Minibinder variants against an Agromyces siderophore-interacting protein

The target is the siderophore-interacting protein C-terminal domain-containing protein from Agromyces.

Target sequence: MASRMRKPDPEGPRVLLAGDAADLPAMRQRLGECDPRTAGIVFVEVLSPLQIVRLDGPAGVAVHWLFRERRRGPIALRGEVLVGAVDAWLDEWMRADGGTRIEIWLGARTSSIVNAYARDLEHELAATS

Starting binder sequence: EPSIWPFREQVRRFRSLVEKFVRTVAAVIRNGELTPELIRNHVRNLEEIIQIARRLEEEARRR

The two are predicted to dock like this:
Amino acid sequence: MASRMRKPDPEGPRVLLAGDAADLPAMRQRLGECDPRTAGIVFVEVLSPLQIVRLDGPAGVAVHWLFRERRRGPIALRGEVLVGAVDAWLDEWMRADGGTRIEIWLGARTSSIVNAYARDLEHELAATS
Amino acid sequence: EPSIWPFREQVRRFRSLVEKFVRTVAAVIRNGELTPELIRNHVRNLEEIIQIARRLEEEARRR
């Protein structure tokens, strides 16, 4: 996925959903429950592009597939690519739209990398409220 | 559920994935001891590879 998303409608809900292949049913359910004006992003970390499936949701919610399989080098550890993408996106969001509330759902909790990141993120968000 | 790839391309990509998995395991063995965490990581990669293989088997039956 390479297209840039338009600025979200400030009156619509904002979401970040991030998970792995095991989280697809939960993320599909959450996307199905979204207000049609919802804007935001979904990150799905999988091993291979062979795991890409249709994931329907509001037009304003972009879906980005992330792969642990690399062009070169060893397969990335579970959660490594996901955390990198989430962190980069949240840094960009906070600079551009820091006054807009965002609902964050972070799965892939069998990954120690993700769990460590989730704890750090929760601490950081509590410190700014 | 339908793949975005033609079946022959799926098979080619699957072979490449398996080769990368084998190289990943080999690199870990050369560079250090197998820890329980590394073994768990390999097991989870294998689980995903098996699921991909099962989907390929199902698609092959439809031909």

All structures and effects here are computed rather than measured, with each effect drawn from a comparison of predicted interfaces.

The first mutant, Q10L+I49D, is predicted to be strongly deleterious relative to the starting binder, which remains the working design. Originally, binder Gln10 rests against target Leu50 and binder Ile49 against target Leu47. The mutant cannot be placed reliably on the target, so its contacts are unknown. Burying a charged aspartate beside a leucine is a plausible cost, but Q10L may also contribute.

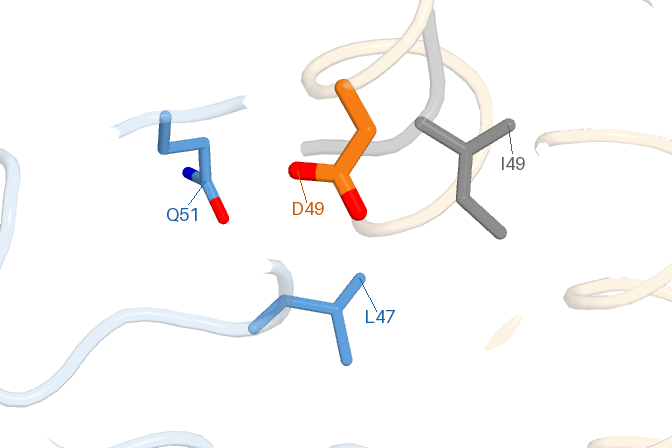
I49D laid onto the starting pose near target Leu47 and Gln51, with the old side chain in gray, the new one in orange and target residues in blue. These views use one predicted model apiece and draw its polar contacts as dashes; the text goes by what most predictions agree on, which may be fewer bonds.

R55D is predicted to be neutral and is not kept. Binder Arg55, in the second helix, donates a hydrogen bond to the backbone of target Leu50, whereas aspartate finds no lasting partner. Binder Glu48 also loses its hydrogen bond to target Gln51, while binder Glu1 gains contact with target Val53. The arginine's bond appears dispensable.

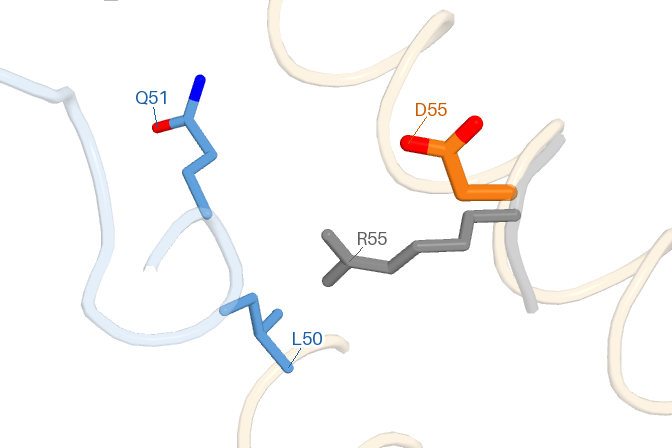
R55D beside target Leu50 and Gln51.

N45L+E48F is computed to be highly unfavorable and is dropped. In the working design, binder Asn45 hydrogen-bonds to target Arg68. Binder Glu48 forms a salt bridge with that arginine and hydrogen-bonds to target Gln51 and the backbone of target Leu47. No dependable binding mode emerges for the mutant, perhaps because hydrophobic side chains cover these polar groups without satisfying them.

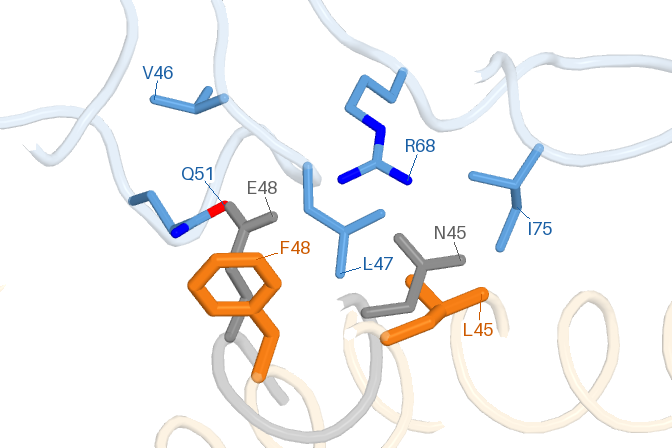
E48F and N45L among target Val46, Leu47, Gln51, Arg68 and Ile75.

R13Q+R44L is predicted to be beneficial and becomes the working design. Binder position 13 touches target Leu50 as either arginine or glutamine. Binder Arg44 holds a positive charge close to target Arg78; leucine keeps the packing without the charge, and its backbone accepts a hydrogen bond from that arginine. Elsewhere, binder Lys20 trades its salt bridge with target Glu69 for a bond to the backbone of target Arg71. Relief of charge repulsion is a likely explanation, although neither substitution is tested alone.

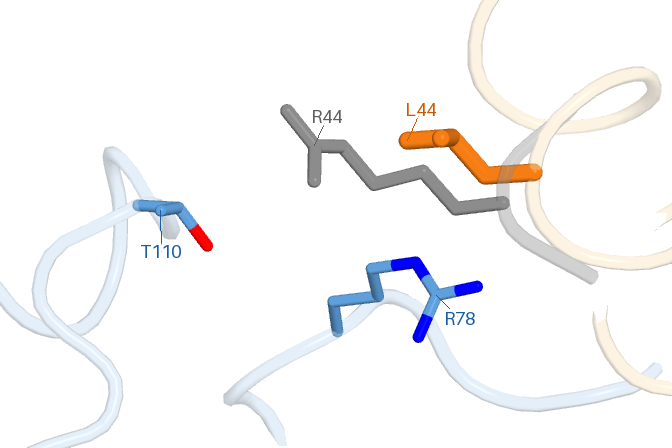
R44L with target Arg78 and Thr110.

For Q10F+N45K, the prediction is strongly deleterious, and the working design stands. The substitutions replace binder Gln10, next to target Leu50, and binder Asn45, bonded to target Arg68, and the resulting complex is too uncertain to interpret. Lysine would bring a positive charge near target Arg68 and Arg78, which may be the problem, though the bulky phenylalanine cannot be excluded.

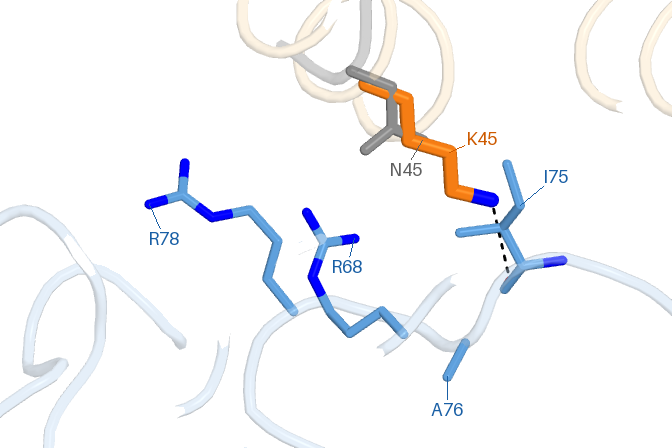
N45K with target Arg68, Ile75, Ala76 and Arg78.

Q13V+L17E+N45D is computed to be unfavorable and is set aside. Binder Val13 still meets target Leu50. Binder Leu17 lies across target Leu47, Ser48 and Glu69, but glutamate there packs only against the serine and sits near the like charge of target Glu69. Binder Asp45 gains salt bridges with target Arg68 and Arg78. Lost packing and repulsion at position 17 may outweigh whatever those bridges offer.

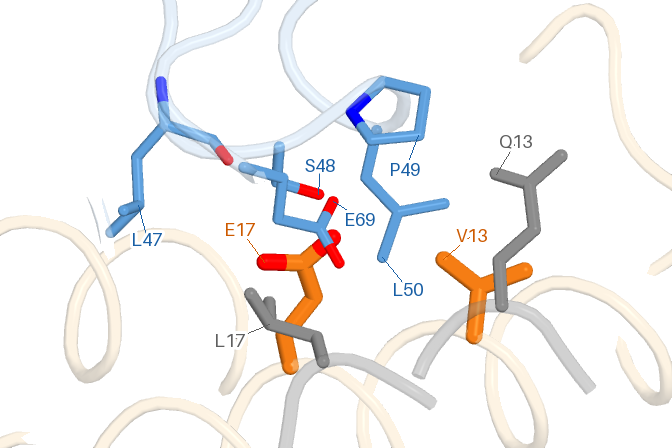
L17E and Q13V facing target Leu47, Ser48, Pro49, Leu50 and Glu69.

W5M+N45Y is predicted to be severely deleterious and is not carried forward. Binder Trp5, in the N-terminal loop, hydrogen-bonds to the backbone of target Pro49; methionine offers only packing, against target Pro49 and Leu50. Binder Tyr45 gives up the bond to target Arg68 and leans on target Ile75, which loses its contact with binder Phe21. The large ring may crowd a site suited to a small polar residue, but the two effects are not separated.

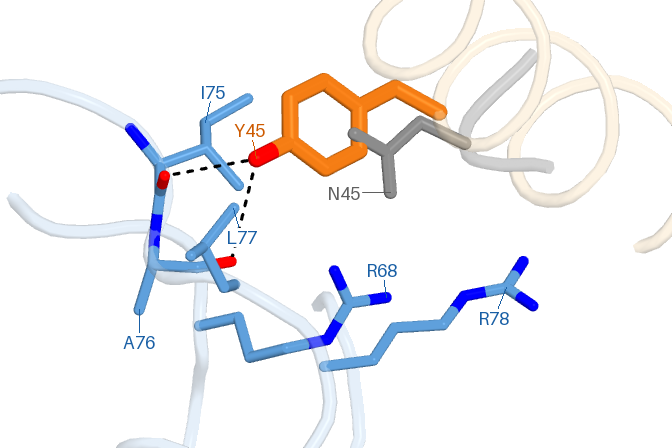
N45Y near target Arg68, Ile75, Ala76, Leu77 and Arg78.

With T24F+E48V, the computed effect is neutral, so the working design is unchanged. Binder Phe24 loses the threonine's hydrogen bond to the backbone of target Ile75 but lies against that residue and target Pro74. Binder Val48 retains contact with target Leu47 while giving up the glutamate's polar links to target Gln51, Arg68 and Arg78. Added hydrophobic packing may offset the polar losses.

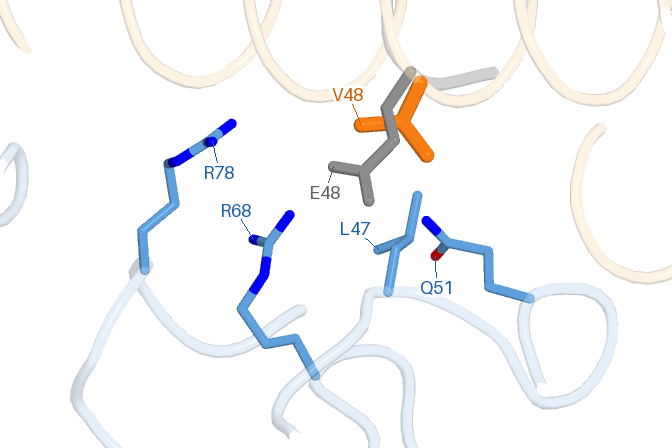
E48V with target Leu47, Gln51, Arg68 and Arg78.

F14I+L17M+I49V is computed to be very unfavorable and is discarded. Binder Phe14 sits against target Leu50, which isoleucine only grazes. Binder Met17 keeps the leucine's partners, and binder position 49 makes marginal contact with target Leu47 either way. In the binder's loop, Ile4 leaves target Ile52 and Trp5 loses its bond to target Pro49. Reshaping several hydrophobic side chains may disturb how the helices sit, but the contacts do not fully explain so large an effect.

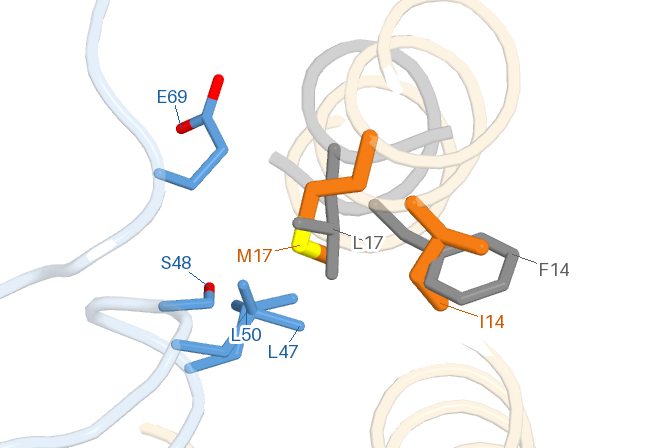
L17M and F14I opposite target Leu47, Ser48, Leu50 and Glu69.

I29A is predicted to be beneficial and joins the working design. Binder position 29, in the first helix, has no persistent contact with the target as either residue. The gain belongs to this substitution alone, yet the contacts do not explain it; an indirect effect on the binder's fold is possible.

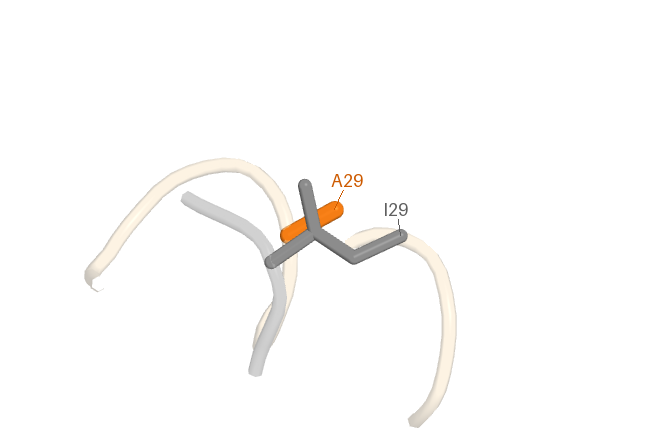
I29A, with no target residue close enough to be drawn.

E48S is computed to be unfavorable, so glutamate stays. Binder Ser48 still touches target Leu47 but lacks the hydrogen bond to target Gln51 and the salt bridges to target Arg68 and Arg78. New contacts elsewhere, including a bond from binder Glu37 to target Ser112, do not compensate. This single substitution suggests that the glutamate's reach and charge are useful here.

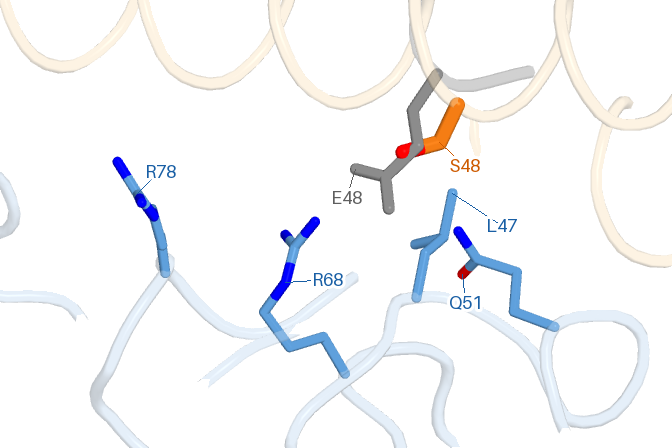
E48S beside target Leu47, Gln51, Arg68 and Arg78.

E1L+Q10M+L17Q has a large deleterious effect in the prediction and is not adopted. In the working design, binder Glu1 pairs with target Arg28 and touches target Val53, binder Gln10 meets target Leu50, and binder Leu17 covers target Leu47, Ser48 and Glu69. The mutant has no trustworthy docked arrangement. As with L17E, a polar residue at position 17 may weaken hydrophobic packing, though both cases involve other substitutions.

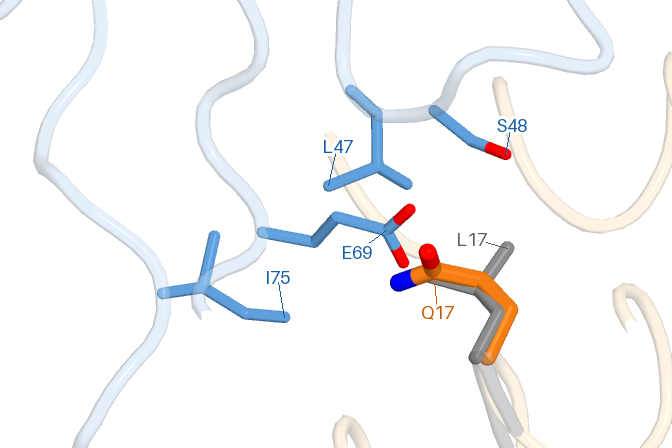
L17Q with target Leu47, Ser48, Glu69 and Ile75.

R8E+Q13R is predicted to be neutral and is left out. Binder position 8 makes no stable target contact with either charge, and the restored binder Arg13 touches target Leu50 as glutamine does. Binder Lys20 regains its salt bridge with target Glu69, while binder Ile4 and Phe14 lose contact with target Ile52 and Leu50, respectively. Such shifts may roughly cancel.

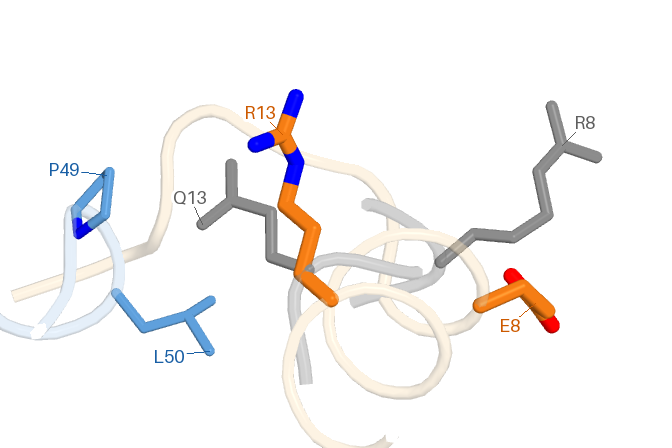
Q13R and R8E, shown with target Pro49 and Leu50.

For Q13R+E48D, the computed result is unfavorable, and the working design is retained. Binder Arg13 again meets target Leu50. Binder Asp48 keeps the salt bridge to target Arg68 but no longer reaches target Gln51 or Arg78. Since Q13R is tolerated in the preceding mutant, the shorter acid is the likelier cause, suggesting that charge alone does not replace glutamate.

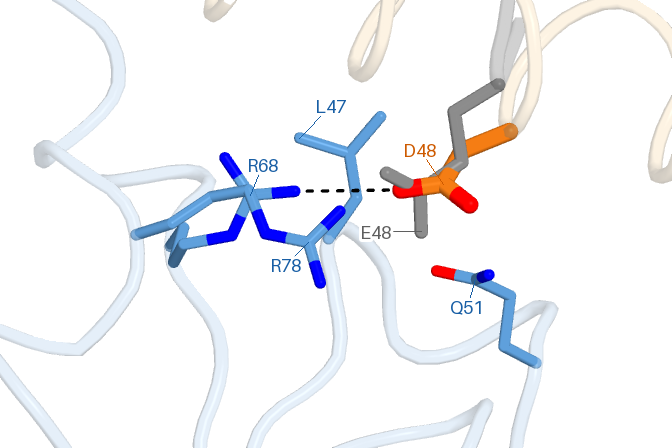
E48D among target Leu47, Gln51, Arg68 and Arg78.

Q13R+K20H+N45T is predicted to be deleterious and is dropped. Binder Lys20 hydrogen-bonds to the target backbone at Arg70, Arg71 and Gly73; histidine keeps only the last of these and adds a bond to target Glu69. Binder Thr45 preserves the bond to target Arg68 and binder Arg13 stays on target Leu50, but binder Glu48 loses its bridge to target Arg78. A flexible lysine may suit the target loop's carbonyls better than a rigid ring, though threonine could share the cost.

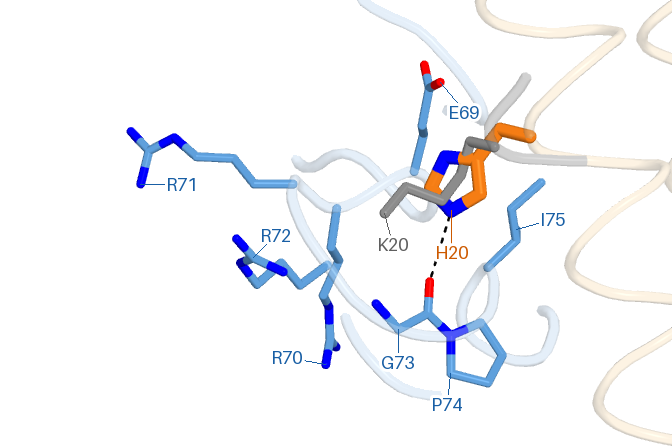
K20H along target Glu69, Arg70, Arg71, Arg72, Gly73, Pro74 and Ile75.

F14H+S16T+E48N is computed to be strongly unfavorable and is not kept. Beforehand, binder Phe14 contacts target Leu50, binder Ser16 just brushes target Glu69, and binder Glu48 bridges target Arg68 and Arg78. The mutant's placement is too uncertain to assign contacts. A more polar ring beside the leucine and the loss of charge beside the arginines could both contribute.

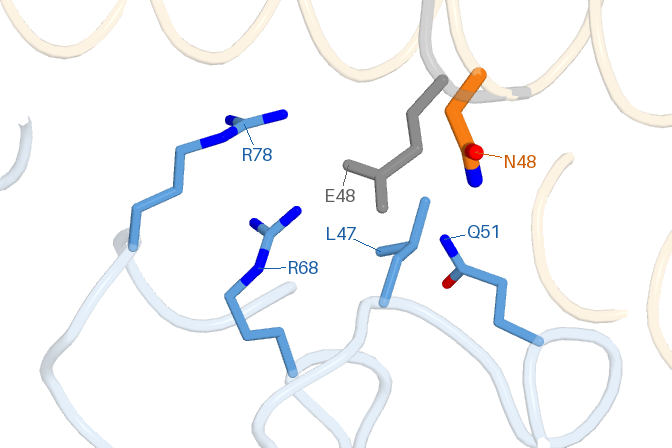
E48N laid onto the working design's pose, with target Leu47, Gln51, Arg68 and Arg78.

W5F+Q13R+V28S is predicted to be beneficial and becomes the working design. Binder Phe5 cannot make the tryptophan's hydrogen bond to target Pro49, but packs against both that proline and target Leu50. Binder Arg13 keeps its contact with the same leucine, and binder position 28 has no regular target partner before or after. Elsewhere, binder Lys20, Glu37 and Asn41 gain polar contacts with target Glu69, Ser112 and Arg78, respectively, while binder Ile4 and Phe14 lose packing. Similar shifts accompany the neutral R8E+Q13R, so W5F or V28S may be responsible, but neither is isolated.

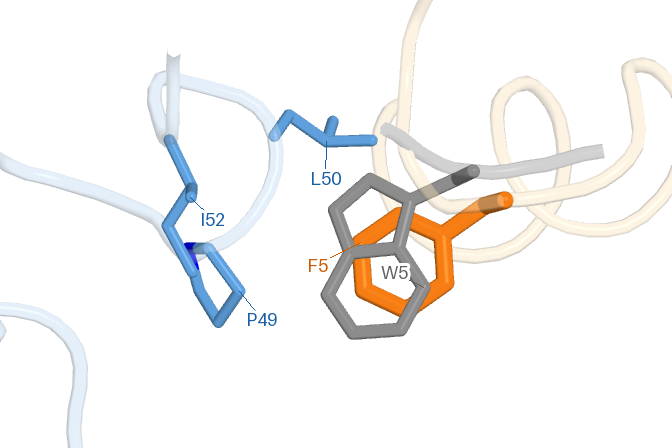
W5F next to target Pro49, Leu50 and Ile52.

This last mutant is the best design overall, and its predicted interface is confident and far more favorable than that of the starting binder. It carries W5F+V28S+I29A+R44L, with position 13 back at its original arginine.

Final binder sequence: EPSIFPFREQVRRFRSLVEKFVRTVAASARNGELTPELIRNHVLNLEEIIQIARRLEEEARRR

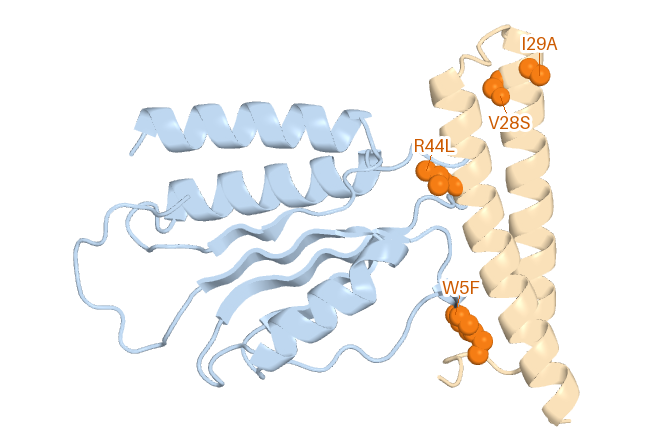
The final complex, with the target in pale blue, the binder in pale orange and the side chains that differ from the start as orange spheres.

The predictions favor a binder that covers the target's hydrophobic patch at Leu47, Pro49 and Leu50. In the final design, binder Phe5, Leu17, Ile49 and Ile52 do this together with Gln10 and Arg13, and position 13 also accepts glutamine. Every mutant that alters binder Gln10, Phe14, Leu17 or Ile49 fares worse, always alongside other substitutions, so keeping these is the cautious choice. Along the target loop from Glu69 to Ile75, the favored arrangement has a long, positive hydrogen-bond donor at binder position 20, with packing from binder Phe21 and Thr24.

Around target Arg68 and Arg78, the predictions favor an uncharged packing residue such as leucine at binder position 44, the small polar asparagine at 45 and glutamate at 48, where valine breaks even in combination with T24F. They argue against positive charge near these arginines, bulky residues at binder position 45, shorter polar residues at 48, and polar or acidic residues at 17 and 49. Away from the interface, they prefer alanine to isoleucine at binder position 29, for reasons the contacts do not reveal.